# Designing a minibinder against a bacterial methyltransferase domain

The target is a bacterial methyltransferase type 11 domain-containing protein, and the sequence used may be just one domain of it.

Target sequence: MHIKVGGYFLFNIEHPTFTAGVNEDWIYDENGKPKYWPIDNYYYTGERETNFLGQRVIKQHHTLTQILNPLIKCGFQIEAIEEAMPSADMMGMPGMCHEMRRPMMLLVKVKKV

Its site combines an exposed strand edge with a neighboring helix and further strands. The binder is a 79-residue miniprotein.

Starting binder: GDMTLDEFPEWLSGSSKPEEIVLDDDEVVREYENERSGSIPMLVFVFDDDSPDVSDLVPLRGLSADEVRELVEEIRAAR

Predicted structure:
């Protein structure tokens, strides 16, 4: 993949705070409501195992440093970062209010300089 | 490390076989999906010049290849 000077490289990735989530799940209160999104082992990066429907699922966890600094070192300038939120249209959906409590997605826009 | 632009998304996503949509000559969208992952697929966009706002590109959920094309066309039309 080649990017011209003045060209753009953009990507989405699961947010580091989401991928650092313990079992990628909330801690629930006694009424079954989401209480906390627990984060642990943030600096232990690479493959993480979670349990999804009785199966071990392998996911990637990387720090914000690991996502951003290699781009800067390779001659890119960070133009924008977005920690995505539900749109106004989505806020009426059941349970969507909890997506305002932690970011799930990180969007990065960099320019080749 | 000296990771290439092909290796970096592979390393981040854990996927080595992206699906690619060519939008124009050297403008592309790649989707990196790990077959064993419960992750939302990583989307990579390459544009030659001024590109859309990042908030316009990626919803909270993964997109199909057709939805990605529609998203890019909508963003280009809005600019």
């Amino acid at each position: 993949m080649h990017i011209k000077v003045g060209g753009y490289f953009l990507f989405n990735i699961e947010h580091p705070t989401f991928t650092a989530g313990v079992n990628e799940d909330w801690i629930y209160d006694e009424n079954g409501k989401p209480k906390y999104w627990p984060i642990d082992n943030y600096y232990y990066t690479g493959e993480r195992e979670t349990n999804f429907l009785g199966q071990r699922v392998i996911k990637q966890h990387h720090t914000l440093t690991q996502i951003l600094n290699p781009l800067i070192k390779c001659g890119f300038q960070i133009e924008a970062i977005e920690e995505a939120m539900p749109s106004a249209d989505m806020m009426g959906m059941p349970g969507m209010c909890h997506e305002m409590r932690r970011p799930m997605m990180l969007l990065v826009k960099v320019k080749k300089v | 490390g000296d990771m290439t632009l092909d290796e970096f998304p592979e390393w981040l996503s854990g996927s080595s076989k992206p699906e690619e949509i060519v939008l124009d000559d050297d403008e592309v969208v790649r989707e990196y999906e790990n077959e064993r992952s419960g992750s939302i697929p990583m989307l990579v966009f390459v544009f030659d010049d001024d590109s859309p706002d990042v908030s316009d590109l990626v919803p909270l959920r993964g997109l199909s290849a057709d939805e990605v094309r529609e998203l890019v066309e909508e963003i280009r039309a809005a600019r």

At the start, the binder's third strand pairs with target Tyr8, Leu10 and Asn12. Its first helix rests on target Ile67, Pro70 and Leu71, and its second on target Glu82 and Leu107. All structures and binding effects described here are calculated, not measured.

## Trial 1: D53T and R61N

This pair is predicted to diminish binding sharply, and no reliable pose emerges. Neither binder loop residue, Asp53 or Arg61, has a steady target contact beforehand, so contacts do not explain the loss. The starting design remains the running best.

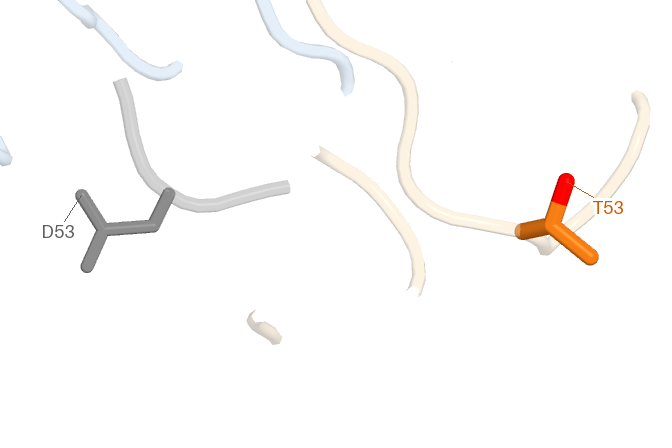
D53T, with the variant laid onto the earlier pose and no target residue near enough to draw; close-ups show old side chains gray, new ones orange and target residues blue. Each close-up shows one of several predicted models, with close polar atoms joined by dashes; the text follows the consensus of the predictions, so the two can differ.

## Trial 2: S37T and P52L

The modelled interaction is essentially unchanged. Binder loop residue 37 loses its faint touch on target Val57, Ile58 and Lys59. Binder Leu52 keeps proline's hydrogen bond to target Lys109, which uses the binder's backbone and so need not depend on the side chain. Neither mutation is kept.

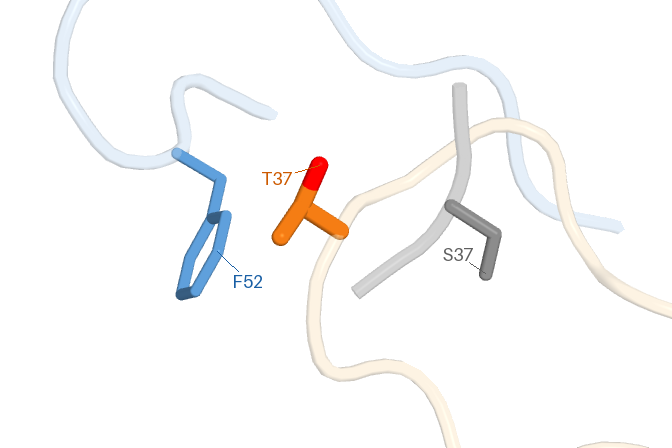
S37T near target Phe52, with the old binder laid onto the new pose.

## Trial 3: F45V and V54I

The calculation favors this variant. In the binder's third strand, Val45 preserves the backbone pairing and packing with target Leu10. In its second helix, Ile54 retains target Glu82, Leu107 and Lys109 and also reaches Ala80 and Ile81. The extra carbon plausibly fills the site better, though either mutation could contribute. Both enter the running best.

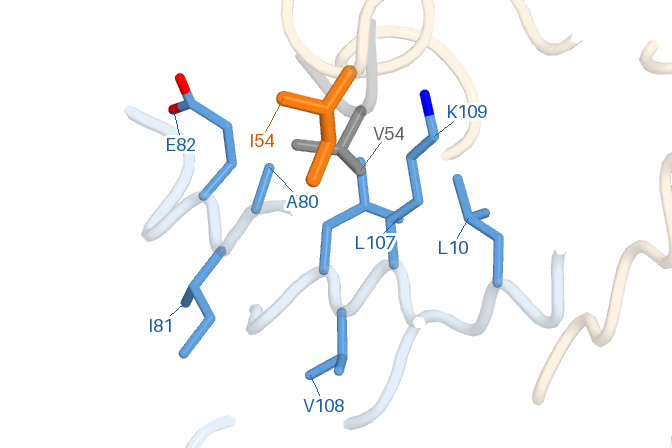
V54I among target Leu10, Ala80, Ile81, Glu82, Leu107, Val108 and Lys109.

## Trial 4: L43I, V46M and L57Y

This combination ranks far worse, lacks a dependable pose and is dropped. Beforehand, binder strand residue Leu43 pairs with target Asn12, Val46 packs against target Met1 and Ile3, and helical Leu57 grazes target Leu10 and Leu107. The longer methionine or bulkier tyrosine may fit poorly, but no single cause is isolated.

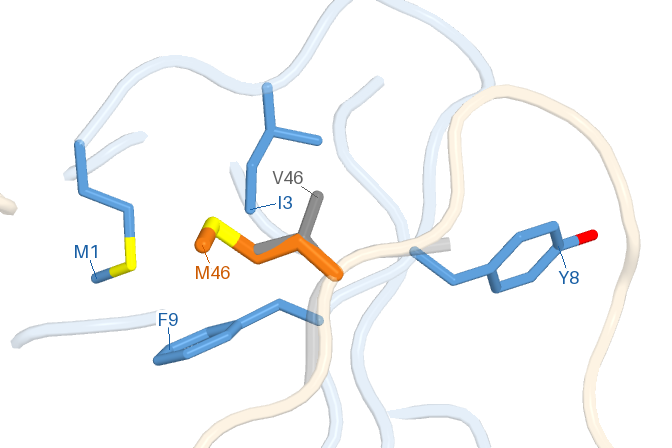
V46M beside target Met1, Ile3, Tyr8 and Phe9.

## Trial 5: D6E, W11F and L43I

The modelled interaction gets stronger. Binder loop residue Glu6 keeps a hydrogen bond to the backbone of target Met1 but loses the packing there. Binder Phe11, in the first helix, covers target His62 and Gln66 as tryptophan did. Binder Ile43 adds packing to its hydrogen bonds with target Asn12, and its branched side chain suits a strand. All three carry forward, suggesting that L43I alone does not account for trial 4.

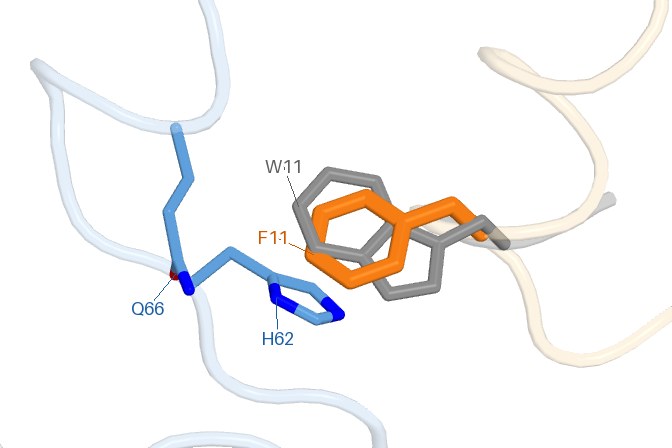
W11F against target His62 and Gln66.

## Trial 6: D53T and R61N

On the updated running best, this pair is strongly disfavored, with no trustworthy pose. Here binder Asp53 brushes target Lys109, and binder Arg61 lies against target Met105. Losing such modest contacts hardly explains the result, so the binder's own loop shape may be involved. The pair is discarded.

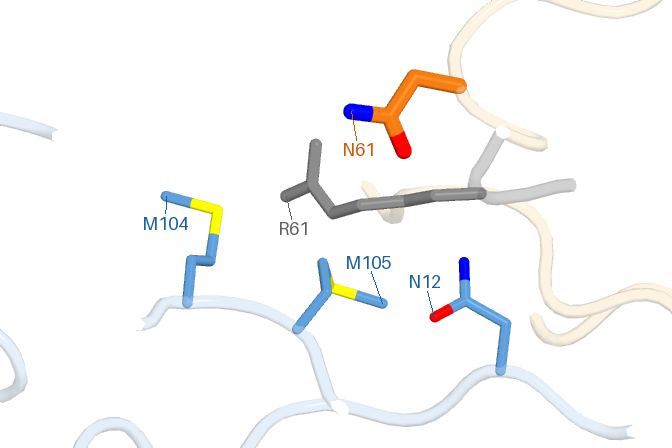
R61N near target Asn12, Met104 and Met105.

## Trial 7: G14K, D48S and V58S

These mutations are predicted to impair binding. Binder loop residue Lys14 gains packing on target Gln60, and binder Ser48 retains the backbone pairing with target Gly7. In the second helix, however, the small, polar Ser58 only skims target Glu82, where valine packed. That loss may contribute, and the running best stands.

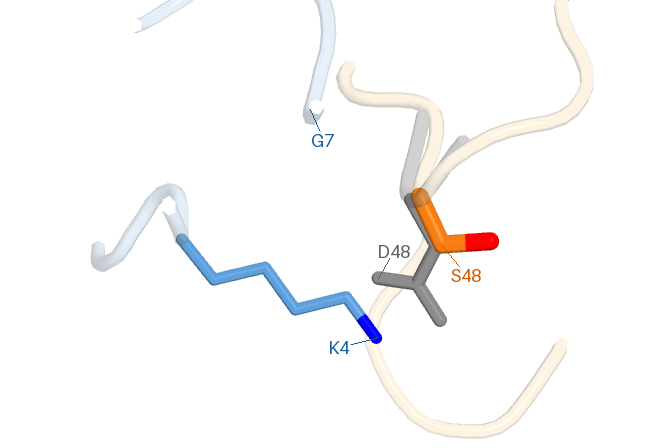
D48S beside target Lys4 and Gly7.

## Trial 8: S39Q and V58E

The modelled interaction gets much weaker. Binder loop residue Gln39 keeps target Lys59, adds Glu14 and hydrogen-bonds to the Gln60 backbone. Binder Glu58 packs on target Ala84 and Leu107, but brings a negative charge close to target Glu82. Repulsion may offset the added contacts, and neither mutation is retained.

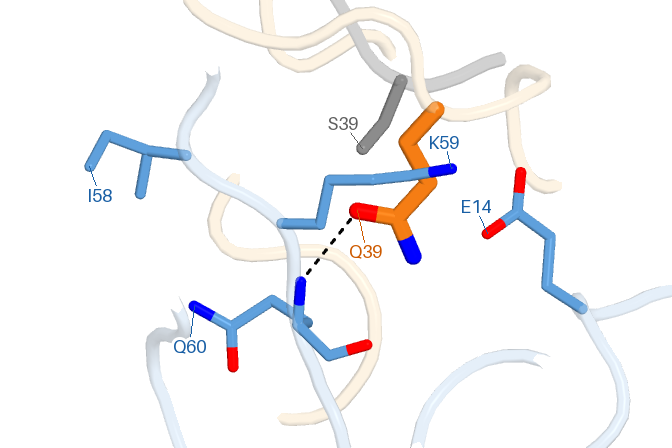
S39Q with target Glu14, Ile58, Lys59 and Gln60.

## Trial 9: S37T and D53T

This variant ranks far worse, cannot be placed reliably and is set aside. Binder Ser37 had hydrogen-bonded to the backbone of target Ile58, while binder Asp53 only grazed target Lys109. Since S37T appears in the neutral trial 2, suspicion falls on D53T, which is also present in trials 1 and 6.

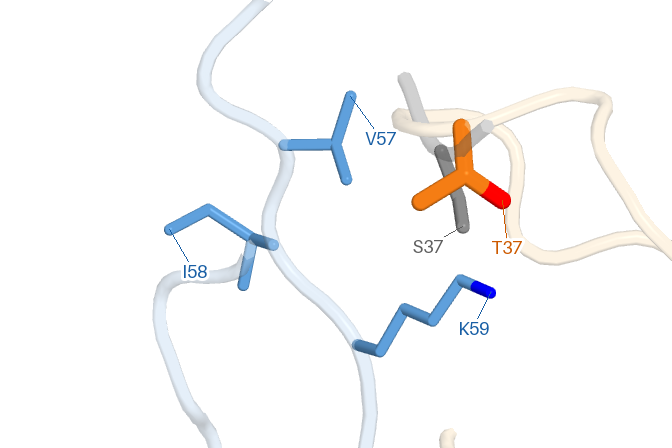
S37T near target Val57, Ile58 and Lys59.

## Trial 10: S37T, V58E and A65P

A large drop in binding is predicted. Binder Thr37 keeps the hydrogen bond to target Ile58 and adds packing. Binder Glu58 gives up valine's contact with target Glu82 and hardly reaches Ala84 and Leu107. Binder residue 65 has no steady target contact either way, but proline could disturb its helix. The running best is unchanged.

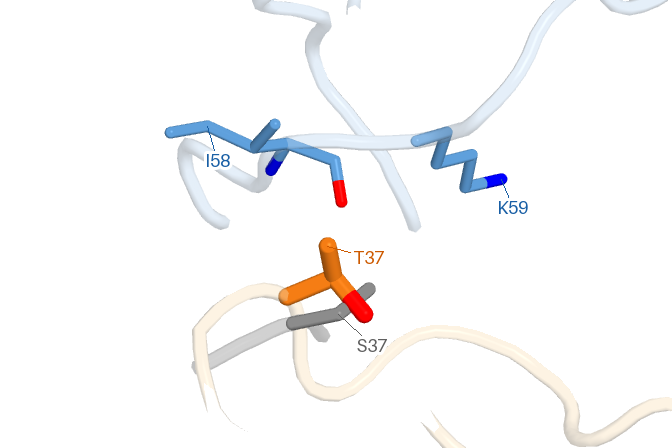
S37T beside target Ile58 and Lys59.

## Trial 11: F8V, L12N and P52W

The calculation heavily disfavors this set and finds no convincing pose. In the binder's first helix, Phe8 had packed on target Phe9, Phe11, Ile67, Pro70 and Leu71, and Leu12 on target Ile13, His62 and Ile67. A smaller valine and a polar asparagine probably serve this greasy patch poorly. Tryptophan also adds bulk where binder Pro52 bonded to target Lys109. None is kept.

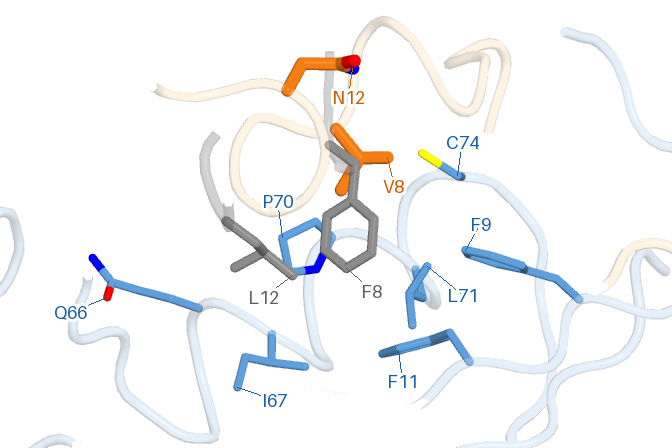
F8V and L12N facing target Phe9, Phe11, Gln66, Ile67, Pro70, Leu71 and Cys74.

## Trial 12: V44F, S51F and I54V

Predicted binding diminishes greatly. Binder strand residue Phe44 adds target Phe11 to its Phe9 contact. Binder loop residue Phe51 trades target Tyr8 for Leu10 and, lacking serine's hydroxyl, bonds to target Lys109 through its backbone. Binder Val54 loses target Ile81 and Val108 while gaining Lys109. The added aromatic bulk does not rescue the variant, which is dropped.

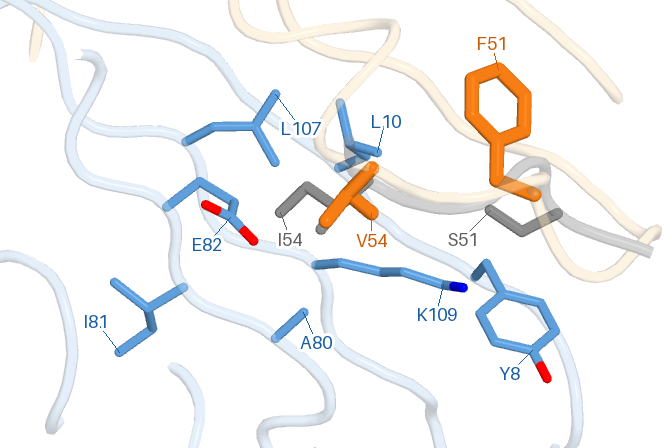
I54V and S51F with target Tyr8, Leu10, Ala80, Ile81, Glu82, Leu107 and Lys109.

## Trial 13: S13M, R30K and M42Y

This trio ranks much worse and is not adopted. Binder Met13, in the first helix, makes only glancing contact, and binder Lys30 loosens the second strand's packing on target Met1. Binder Tyr42 leaves target Phe11 for Ile13 and Glu14, hydrogen-bonding to the latter. Methionine's flexible, nonpolar chain may suit that aromatic ring better.

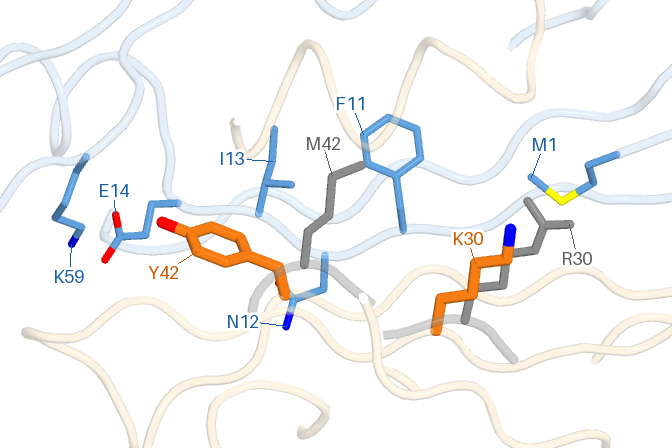
M42Y and R30K with target Met1, Phe11, Asn12, Ile13, Glu14 and Lys59.

## Trial 14: R30F, D48S and I54V

These mutations are predicted to impair binding severely. Binder Phe30 still packs on target Met1, but binder Ser48 loses the pairing with target Gly7, and binder Val54 has no steady contact left. This side of the interface seems to loosen, and the running best holds.

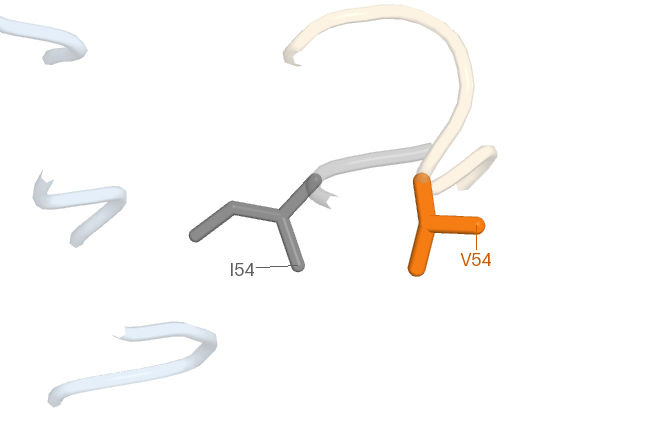
I54V, with the old binder laid onto the new pose and no target residue near enough to draw.

## Trial 15: I43T and I54V

The modelled interaction weakens greatly. Binder Thr43 keeps the hydrogen bonds to target Asn12 but loses isoleucine's packing. Binder Val54 picks up target Lys109 but no longer reaches Ile81 or Glu82. Both mutations remove nonpolar surface, a likely cost, and both are discarded.

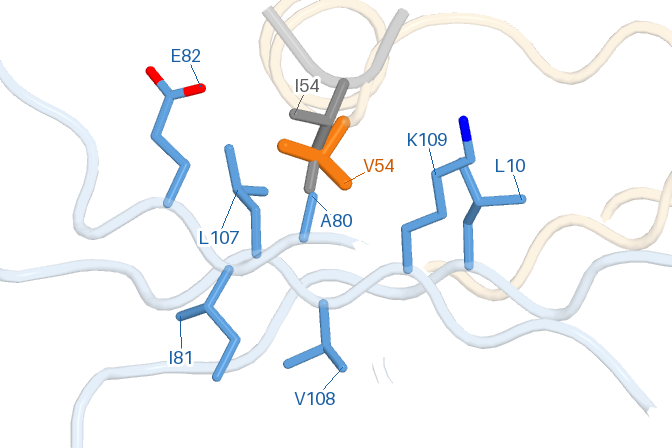
I54V among target Leu10, Ala80, Ile81, Glu82, Leu107, Val108 and Lys109.

## Trial 16: P9E, M42Y and I54L

The calculation disfavors this variant. Binder Glu9, in the first helix, gains packing on target Phe9, while binder Tyr42 again leaves target Phe11 for Ile13. Binder Leu54 keeps most of isoleucine's contacts, exchanging target Val108 for Lys109. The shift at 42 or the altered branching at 54 may matter, and nothing carries forward.

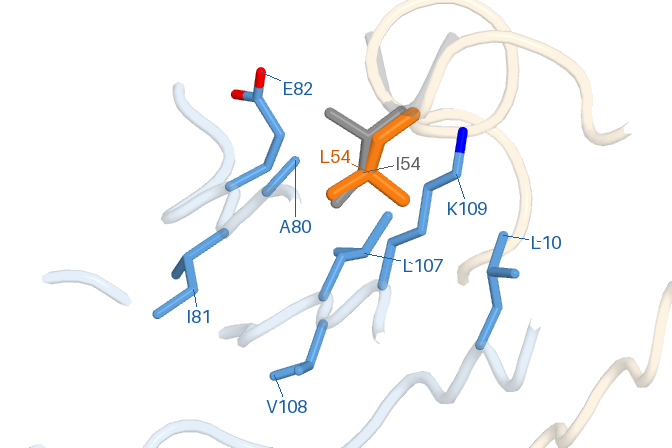
I54L among target Leu10, Ala80, Ile81, Glu82, Leu107, Val108 and Lys109.

## Trial 17: L12F and R61A

This pair is predicted to boost binding. Binder Phe12 meets the same target residues as leucine, Ile13, His62 and Ile67, and its broader ring may cover them more fully. Binder Ala61 largely releases target Met105, which binder Ile40 now packs against. Elsewhere, binder Ser39 gains a hydrogen bond to target Glu14, while binder Phe11 loses target Gln66. The mutations cannot be credited separately, and both are kept.

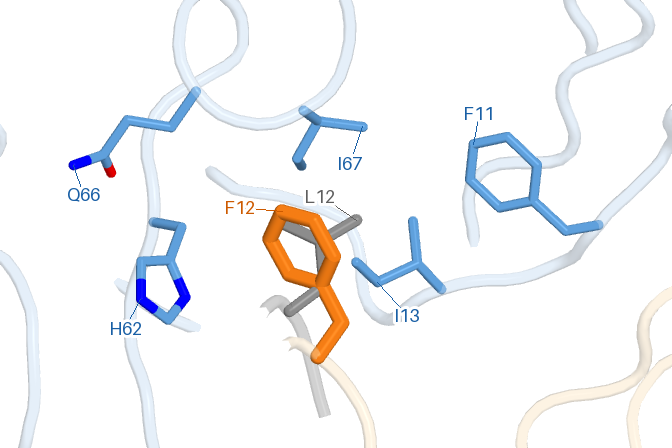
L12F with target Phe11, Ile13, His62, Gln66 and Ile67.

## The final design

The overall best is the trial 17 design, carrying D6E, W11F, L12F, L43I, F45V, V54I and R61A. It ranks far better than the start, with a confidently predicted interface.

Final binder: GDMTLEEFPEFFSGSSKPEEIVLDDDEVVREYENERSGSIPMIVVVFDDDSPDISDLVPLAGLSADEVRELVEEIRAAR

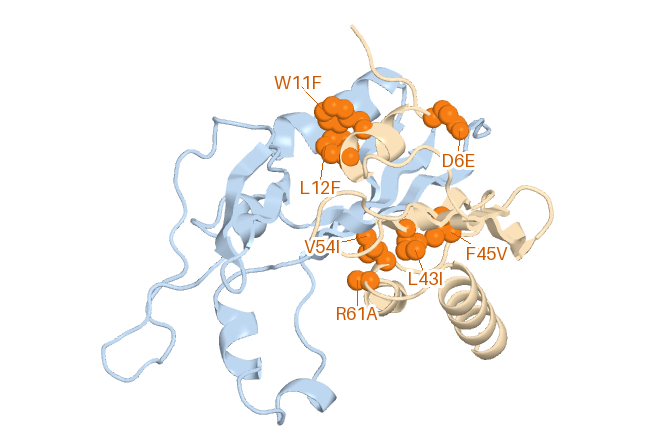
The final complex, with the target pale blue, the binder pale orange and side chains that differ from the start as orange spheres.

## What this target wants from a binder

The predictions favor a central binder strand, residues 43 to 47, paired with target Tyr8, Leu10 and Asn12. It carries nonpolar side chains: isoleucine at 43, valines at 44 to 46 and phenylalanine at 47. Beside it, binder Met42 packs on target Phe11.

On one flank, they favor phenylalanines at binder positions 8, 11 and 12, covering the target surface around His62, Ile67 and Leu71. On the other, they favor isoleucine at 54 against target Ala80, Ile81 and Leu107, valine at 58 beside target Glu82, and serine at 51 bonding to target Lys109.

Variants with D53T, M42Y, a return to valine at 54, or serine or glutamate at 58 rank worse every time, as does the one that shrinks Phe8 and makes residue 12 polar. Since mutations always come in groups, these are patterns to avoid rather than proven individual effects.